Single changes to a minibinder for a TonB C-terminal domain-containing protein

The target was a TonB C-terminal domain-containing protein from Hymenobacter crusticola.

Target sequence: MALSKRWLFVGGLLGAALSAKSQNTAPYRHSSYGDVGAIAFDPMQDDPRFQLCDEHHLAQSYQVNPKYPLGTAALQQRLRTAFAAHSPCRRATGTITVRFLISCTGETGRFRVYAVDTAYRPTAFPPEVAQYLLQAIRSVGRWQPGTYQHHAYDSYKFLSFRLQAGQLVTIFP

Starting binder sequence: QERILIDEDQFKNKEQLLEYLMQKAFKRSDEELLKAIHKADQAMQAFENNPDIDLKDIARFLNFFLKR

Modelled complex:
């Protein structure tokens, strides 16, 4: 599909329709869920001030490439510094993965945490470990939203944190 | 159940490749997500041990470890 395809330039039309539909909420998350990247709003855990630009059109992260404006190395250094400032006293070992949405305005929300041990089985870390990681991610501020042909799209990203004996060994991707 | 196969030619960097892997896993189940985290973590360990590793080798590594 060429970058100049007409439906990509219909972003203005979609933008106008999306603005009119910004007051629509929860039920459409299931009807618009075309790919695995979507995270339905959960009033029990999600900040309602975070809003997608179009709940019906979440772009594929690997295609639109939302990113931290200063690049991956700078992001990882910032996250390491934030984690070290709140380093848990416990000897946690395993991998914590955080999924989240990045709106077309570069705001983040709808965070979901998945933790596994060294055998990659679901595990529970002390709650403060996940809280520190989420706080660190939110502290980086606004992201560059996913972009295709000069238009910004809602999309998503994940960050994984490998811990060994309480030490942050690796952040990936 | 169909295996997740990664076509390495469509990705420009490891970040795109891993995002694609995780997207496919989320599409299936929480069990597949945990397997994808496993494969991604192992691929990153291989990359850490050899930073010059080719993207195609990472994709091939992930394909060897993607099972139902």

All structures and binding effects described here were predicted by computation, and none is an experimental result.

The first design carried M22L, in the binder's first helix, and ranked lower than the starting design. Met22 had rested against the target's Phe158, and leucine did too, but the pose shifted. The binder's Gln16 lost its contacts with target Tyr62, and its Glu19 stopped packing against Phe158. New contacts, from binder Glu19 to target Pro173 and binder Phe26 to Phe158, apparently did not compensate. The shorter, branched leucine may have fitted only by moving the helix. The starting sequence remained the working design.

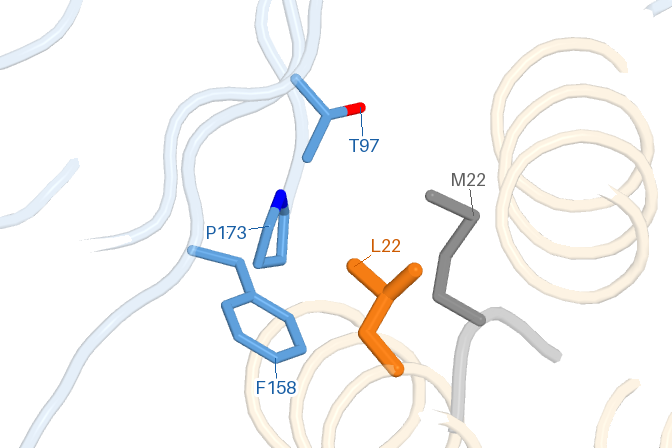
M22L near target Thr97, Phe158 and Pro173, with the old side chain in gray, the new one in orange and the target's residues in blue. The close-ups each come from a single predicted structure, whose polar contacts are dashed; the text counts only contacts that most of the models share.

D41V, in the second helix, was predicted to bind far worse. Asp41 had hydrogen-bonded to the target's Thr95 and Tyr120, formed a salt bridge with Arg162, and lain against Tyr120 and Phe172. The variant had no reliable placement on the target. Valine's side chain offers neither charge nor hydrogen bonds, so the loss of that polar network was a likely cause.

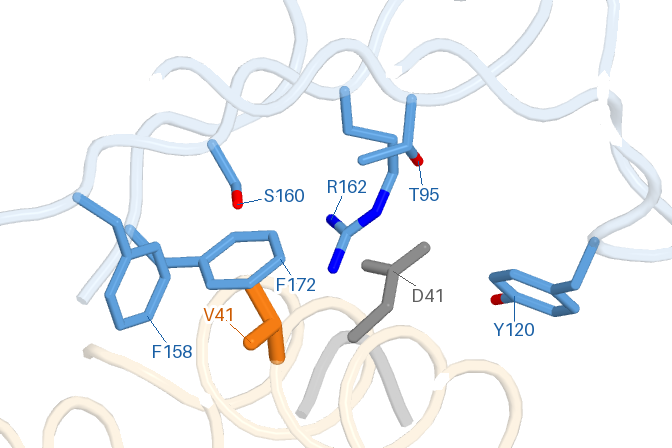
D41V laid onto the earlier pose, with target Thr95, Tyr120, Arg162 and Phe172.

E19R also ranked far lower, and its binding mode was uncertain. From the first helix, Glu19 had paired with the target's Lys157, accepted a hydrogen bond from the backbone of Phe158, and packed against both residues and Tyr62. Arginine probably put a positive charge beside the lysine while removing the acceptor for the backbone.

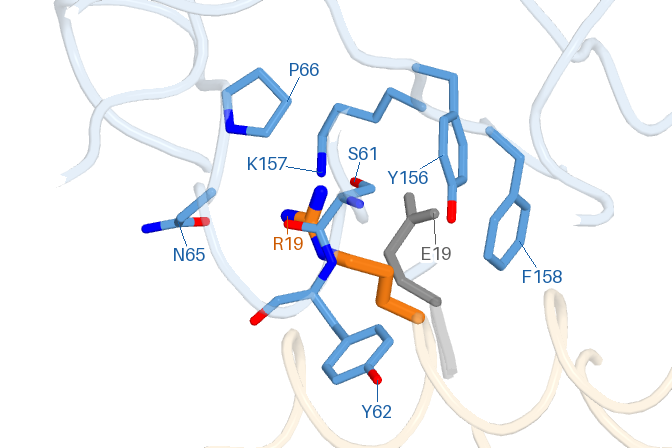
E19R laid onto the earlier pose, with target Tyr62, Lys157 and Phe158.

With L18M, the design ranked lower. Leu18, in the first helix, had touched the target's Phe158 and Pro173, whereas methionine kept only the proline. Both side chains are hydrophobic, which suggested that leucine's branched shape covered this patch better.

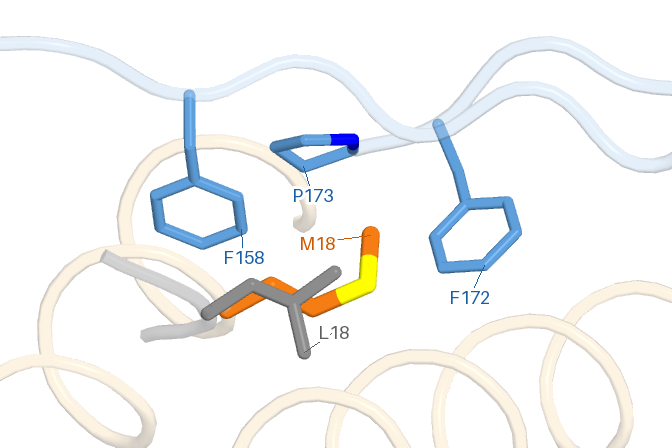
L18M beside target Phe158, Phe172 and Pro173.

D41E was predicted to bind far worse than the working design, and no dependable pose emerged. Glutamate kept the negative charge but added a methylene group. Taken with the valine result, this suggested that the site formed by target Thr95, Tyr120 and Arg162 needed a carboxylate at aspartate's shorter reach.

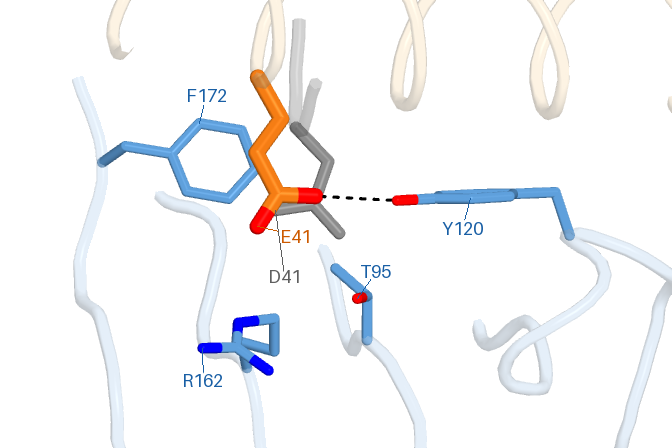
D41E with target Thr95, Tyr120, Arg162 and Phe172.

Q23K ranked far lower. Gln23, in the first helix, had hydrogen-bonded to the target's Gln60 and Tyr156 and lain against Val36 and Tyr62. The lysine variant could not be placed with confidence. Lysine cannot accept hydrogen bonds as glutamine does, and its positive charge may have been unwelcome in this region.

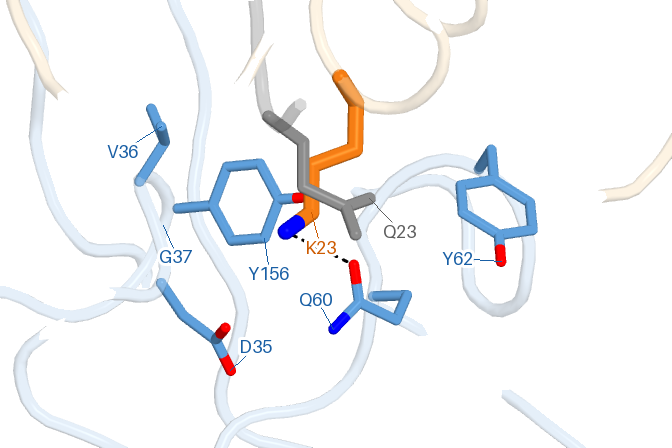
Q23K among target Val36, Gln60, Tyr62 and Tyr156.

For E19H, the prediction was far worse binding, again without a trustworthy pose. Histidine is mostly neutral and could not replace the salt bridge to target Lys157, and its ring may have been poorly shaped to reach the Phe158 backbone. Both substitutions at this position pointed to a need for the carboxylate.

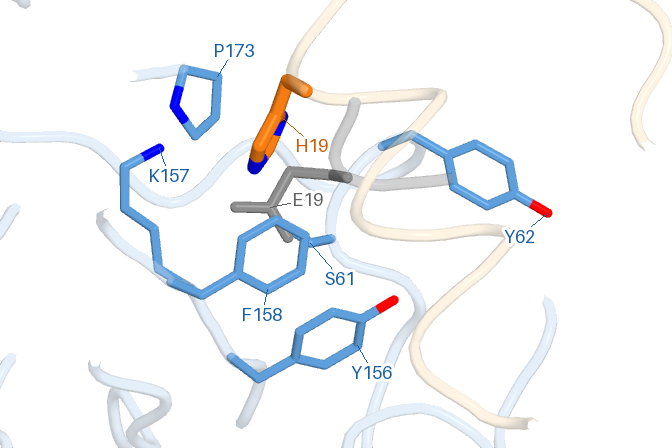
E19H near target Tyr62, Lys157 and Phe158.

K14W, near the start of the first helix, ranked far lower and left the pose unresolved. Lys14 had only grazed the target's Pro173, so lost contacts did not explain so large a drop.

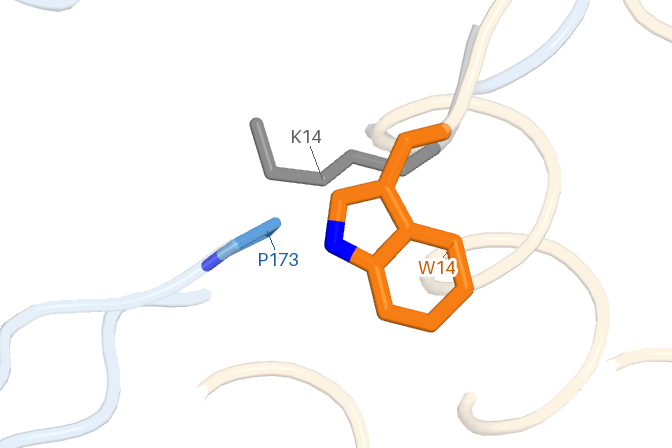
K14W laid onto the earlier pose, with target Pro173.

The design with M22Q was predicted to bind far worse, and its position on the target was uncertain. Glutamine is close to methionine in length, but it would have brought a polar amide to the ring of target Phe158. Since leucine had cost less, position 22 appeared to need a nonpolar side chain first and methionine's shape second.

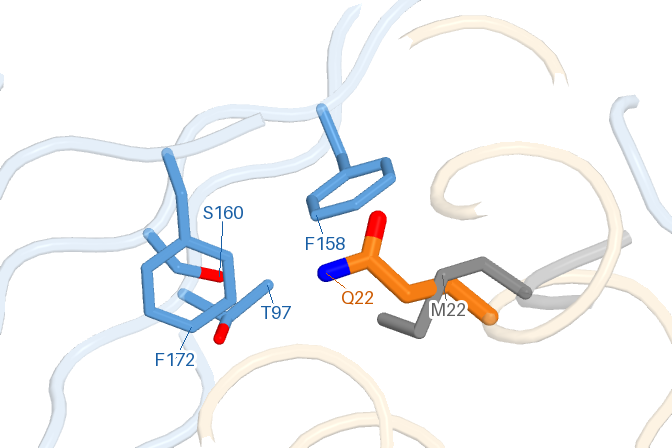
M22Q laid onto the earlier pose, with target Thr97, Phe158, Ser160 and Phe172.

F11L, in the loop before the first helix, ranked lower. Phe11 had made only glancing contact with the target's Tyr62, yet the leucine variant had no well-defined pose. The contacts gave little explanation, although the aromatic ring may have helped hold the binder's own loop in place.

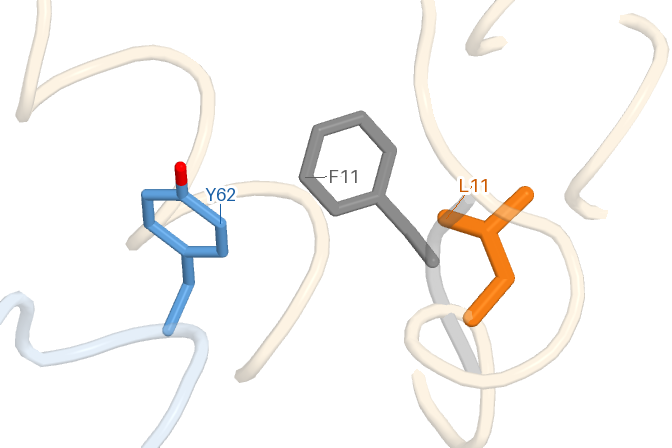
F11L next to target Tyr62.

K27Q, toward the end of the first helix, ranked far higher. Lys27 had simply lain against the target's Val36. Glutamine kept that contact and added a hydrogen bond to the backbone of Asp35. A turn away, the binder's Gln23 gained a hydrogen bond to the Val36 backbone and gave up its packing against target Tyr62. A neutral amide, able to both donate and accept, seemed better suited than lysine to the exposed backbone of this target loop. The K27Q variant became the working design.

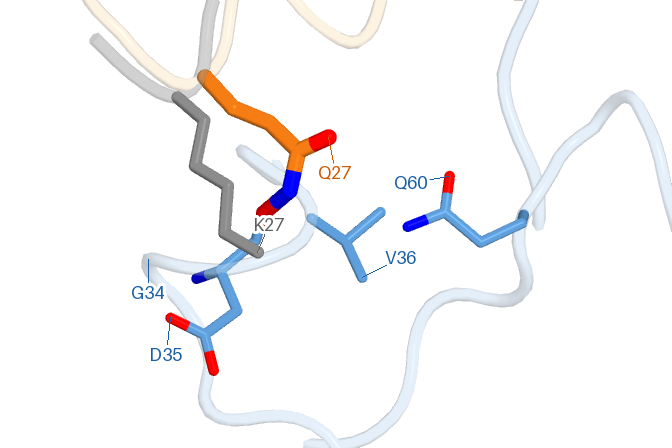
K27Q with target Gly34, Asp35, Val36 and Gln60.

E48H, added to that background, was predicted to bind worse. Glu48, in the second helix, had formed a salt bridge with the target's Arg162 and a hydrogen bond with Thr170. Histidine made no lasting contact with the target, and the bond from binder Gln23 to the target's Val36 backbone also disappeared. Removing an acidic partner of Arg162 plausibly contributed to the decline.

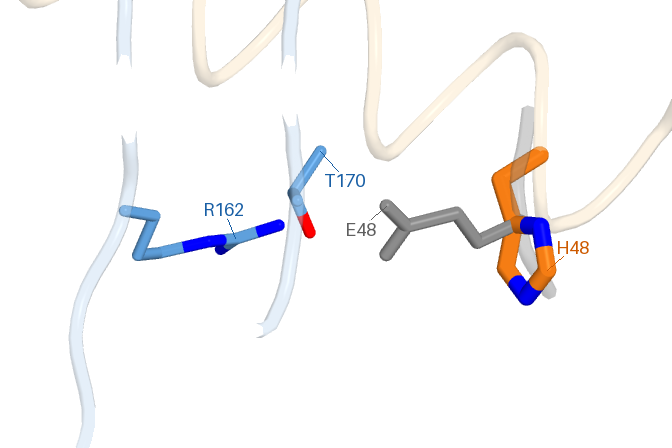
E48H near target Arg162 and Thr170.

K24R ranked lower than the working design. Neither lysine nor arginine at this first-helix position touched the target consistently, but the neighboring Gln23 lost its hydrogen bond to the backbone of target Val36. Any effect was therefore probably indirect.

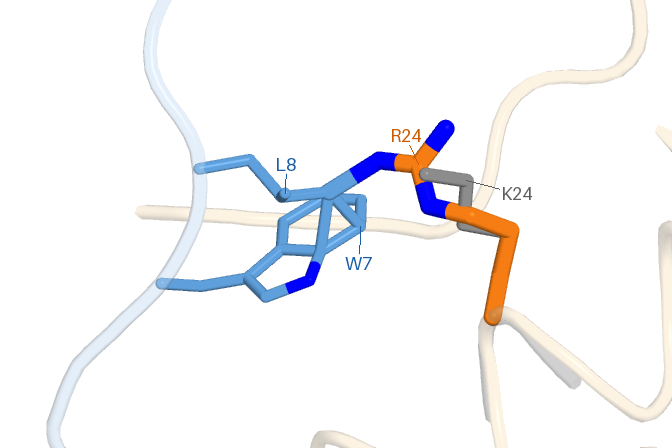
K24R, with the old binder laid onto the new pose and target Trp7 and Leu8 drawn.

Q23E was predicted to bind better. In the working design, Gln23 had hydrogen-bonded to the target's Arg99 and Val36 backbone and packed against Tyr156. Glutamate formed a salt bridge with Arg99, took a hydrogen bond from the Gly37 backbone, and lay against Val36 and Tyr156. The binder's Tyr20 also gained contact with target Gln60, and its Phe26 with target Ile39. Pairing an acid with Arg99 was the likely benefit, consistent with lysine's poor result at this position. The working design now carried K27Q+Q23E.

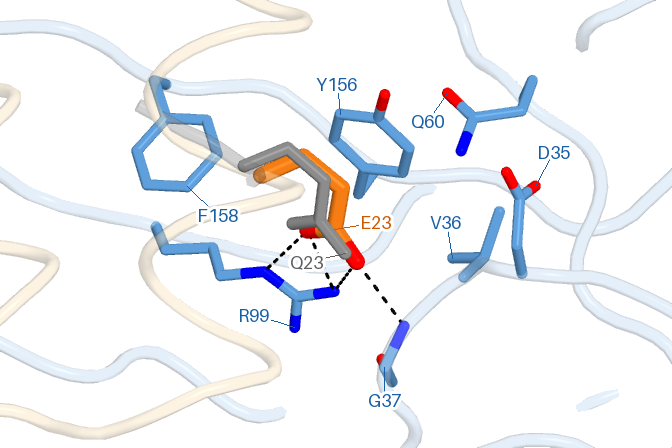
Q23E among target Val36, Gly37, Arg99 and Tyr156.

D41E, tried again on this background, ranked far lower. This time a pose was available. Glutamate kept aspartate's contacts with the target's Tyr120, Arg162 and Phe172, and added a hydrogen bond to Thr95 and packing against Arg162. However, the binder shifted, and its Gln10, Glu19 and Tyr20 lost their packing against target Tyr62, Tyr156 and Gln60, respectively. The longer side chain may have satisfied its own site by displacing the other helix, so richer local contacts were no guide to the overall result.

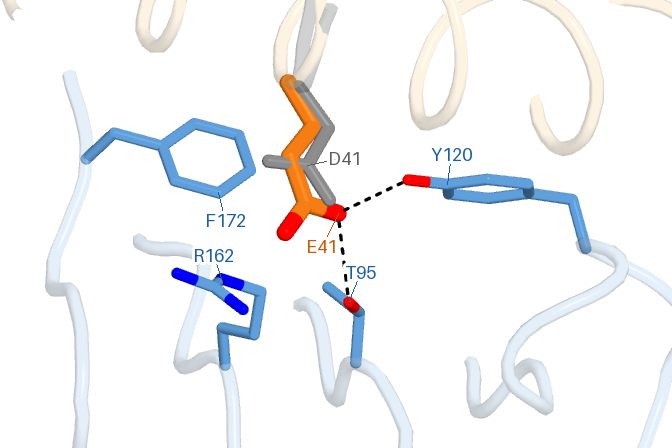
D41E in the K27Q+Q23E background, with target Thr95, Tyr120, Arg162 and Phe172.

D30E, early in the second helix, ranked about the same. Asp30 had formed a salt bridge with the target's Arg29. Glutamate lay against target Tyr114 instead, and the pose moved. The exchange appeared roughly even, and the working design kept Asp30.

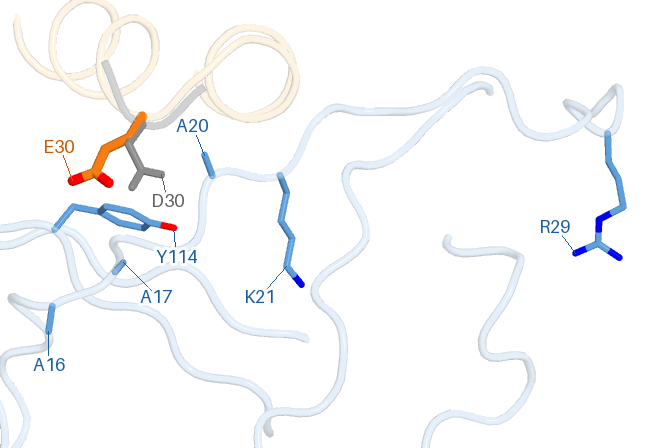
D30E near target Arg29 and Tyr114.

The best design overall was K27Q+Q23E. It ranked far higher than the starting design, and its interface was predicted with confidence.

Final binder sequence: QERILIDEDQFKNKEQLLEYLMEKAFQRSDEELLKAIHKADQAMQAFENNPDIDLKDIARFLNFFLKR

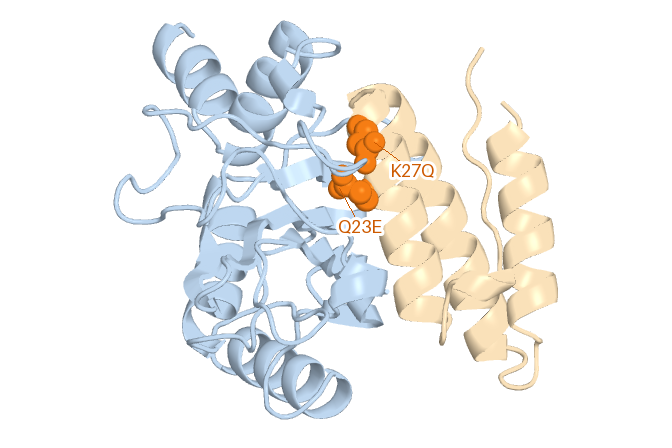
The whole final complex, with the target in pale blue, the binder in pale orange and the side chains that differ from the start as orange spheres.

For this target, the predictions favored acidic binder residues placed accurately against basic ones on the target: Glu19 at Lys157 and the Phe158 backbone, Glu23 at Arg99, and Asp41 at Arg162 and Tyr120. Position 41 preferred aspartate even over glutamate. Glutamate was also preferred to histidine at position 48, although its contacts were not among those seen in the final model. At position 27, glutamine was favored for reaching the backbone of target Asp35, while position 30 tolerated either acid.

The favored nonpolar core had binder Leu18 and Met22 over the target's Phe158 and Pro173 patch, with binder Phe11 beside target Tyr62. The binder's Phe26, Leu33, Leu34, Ile37 and Met44 extended the modelled packing but were never varied. The predictions argued against positive charge at positions 19 and 23, histidine at 19, a polar side chain at 22, and a longer or nonpolar one at 41. They also disfavored tryptophan at 14, arginine at 24, and even conservative hydrophobic swaps at 11, 18 and 22.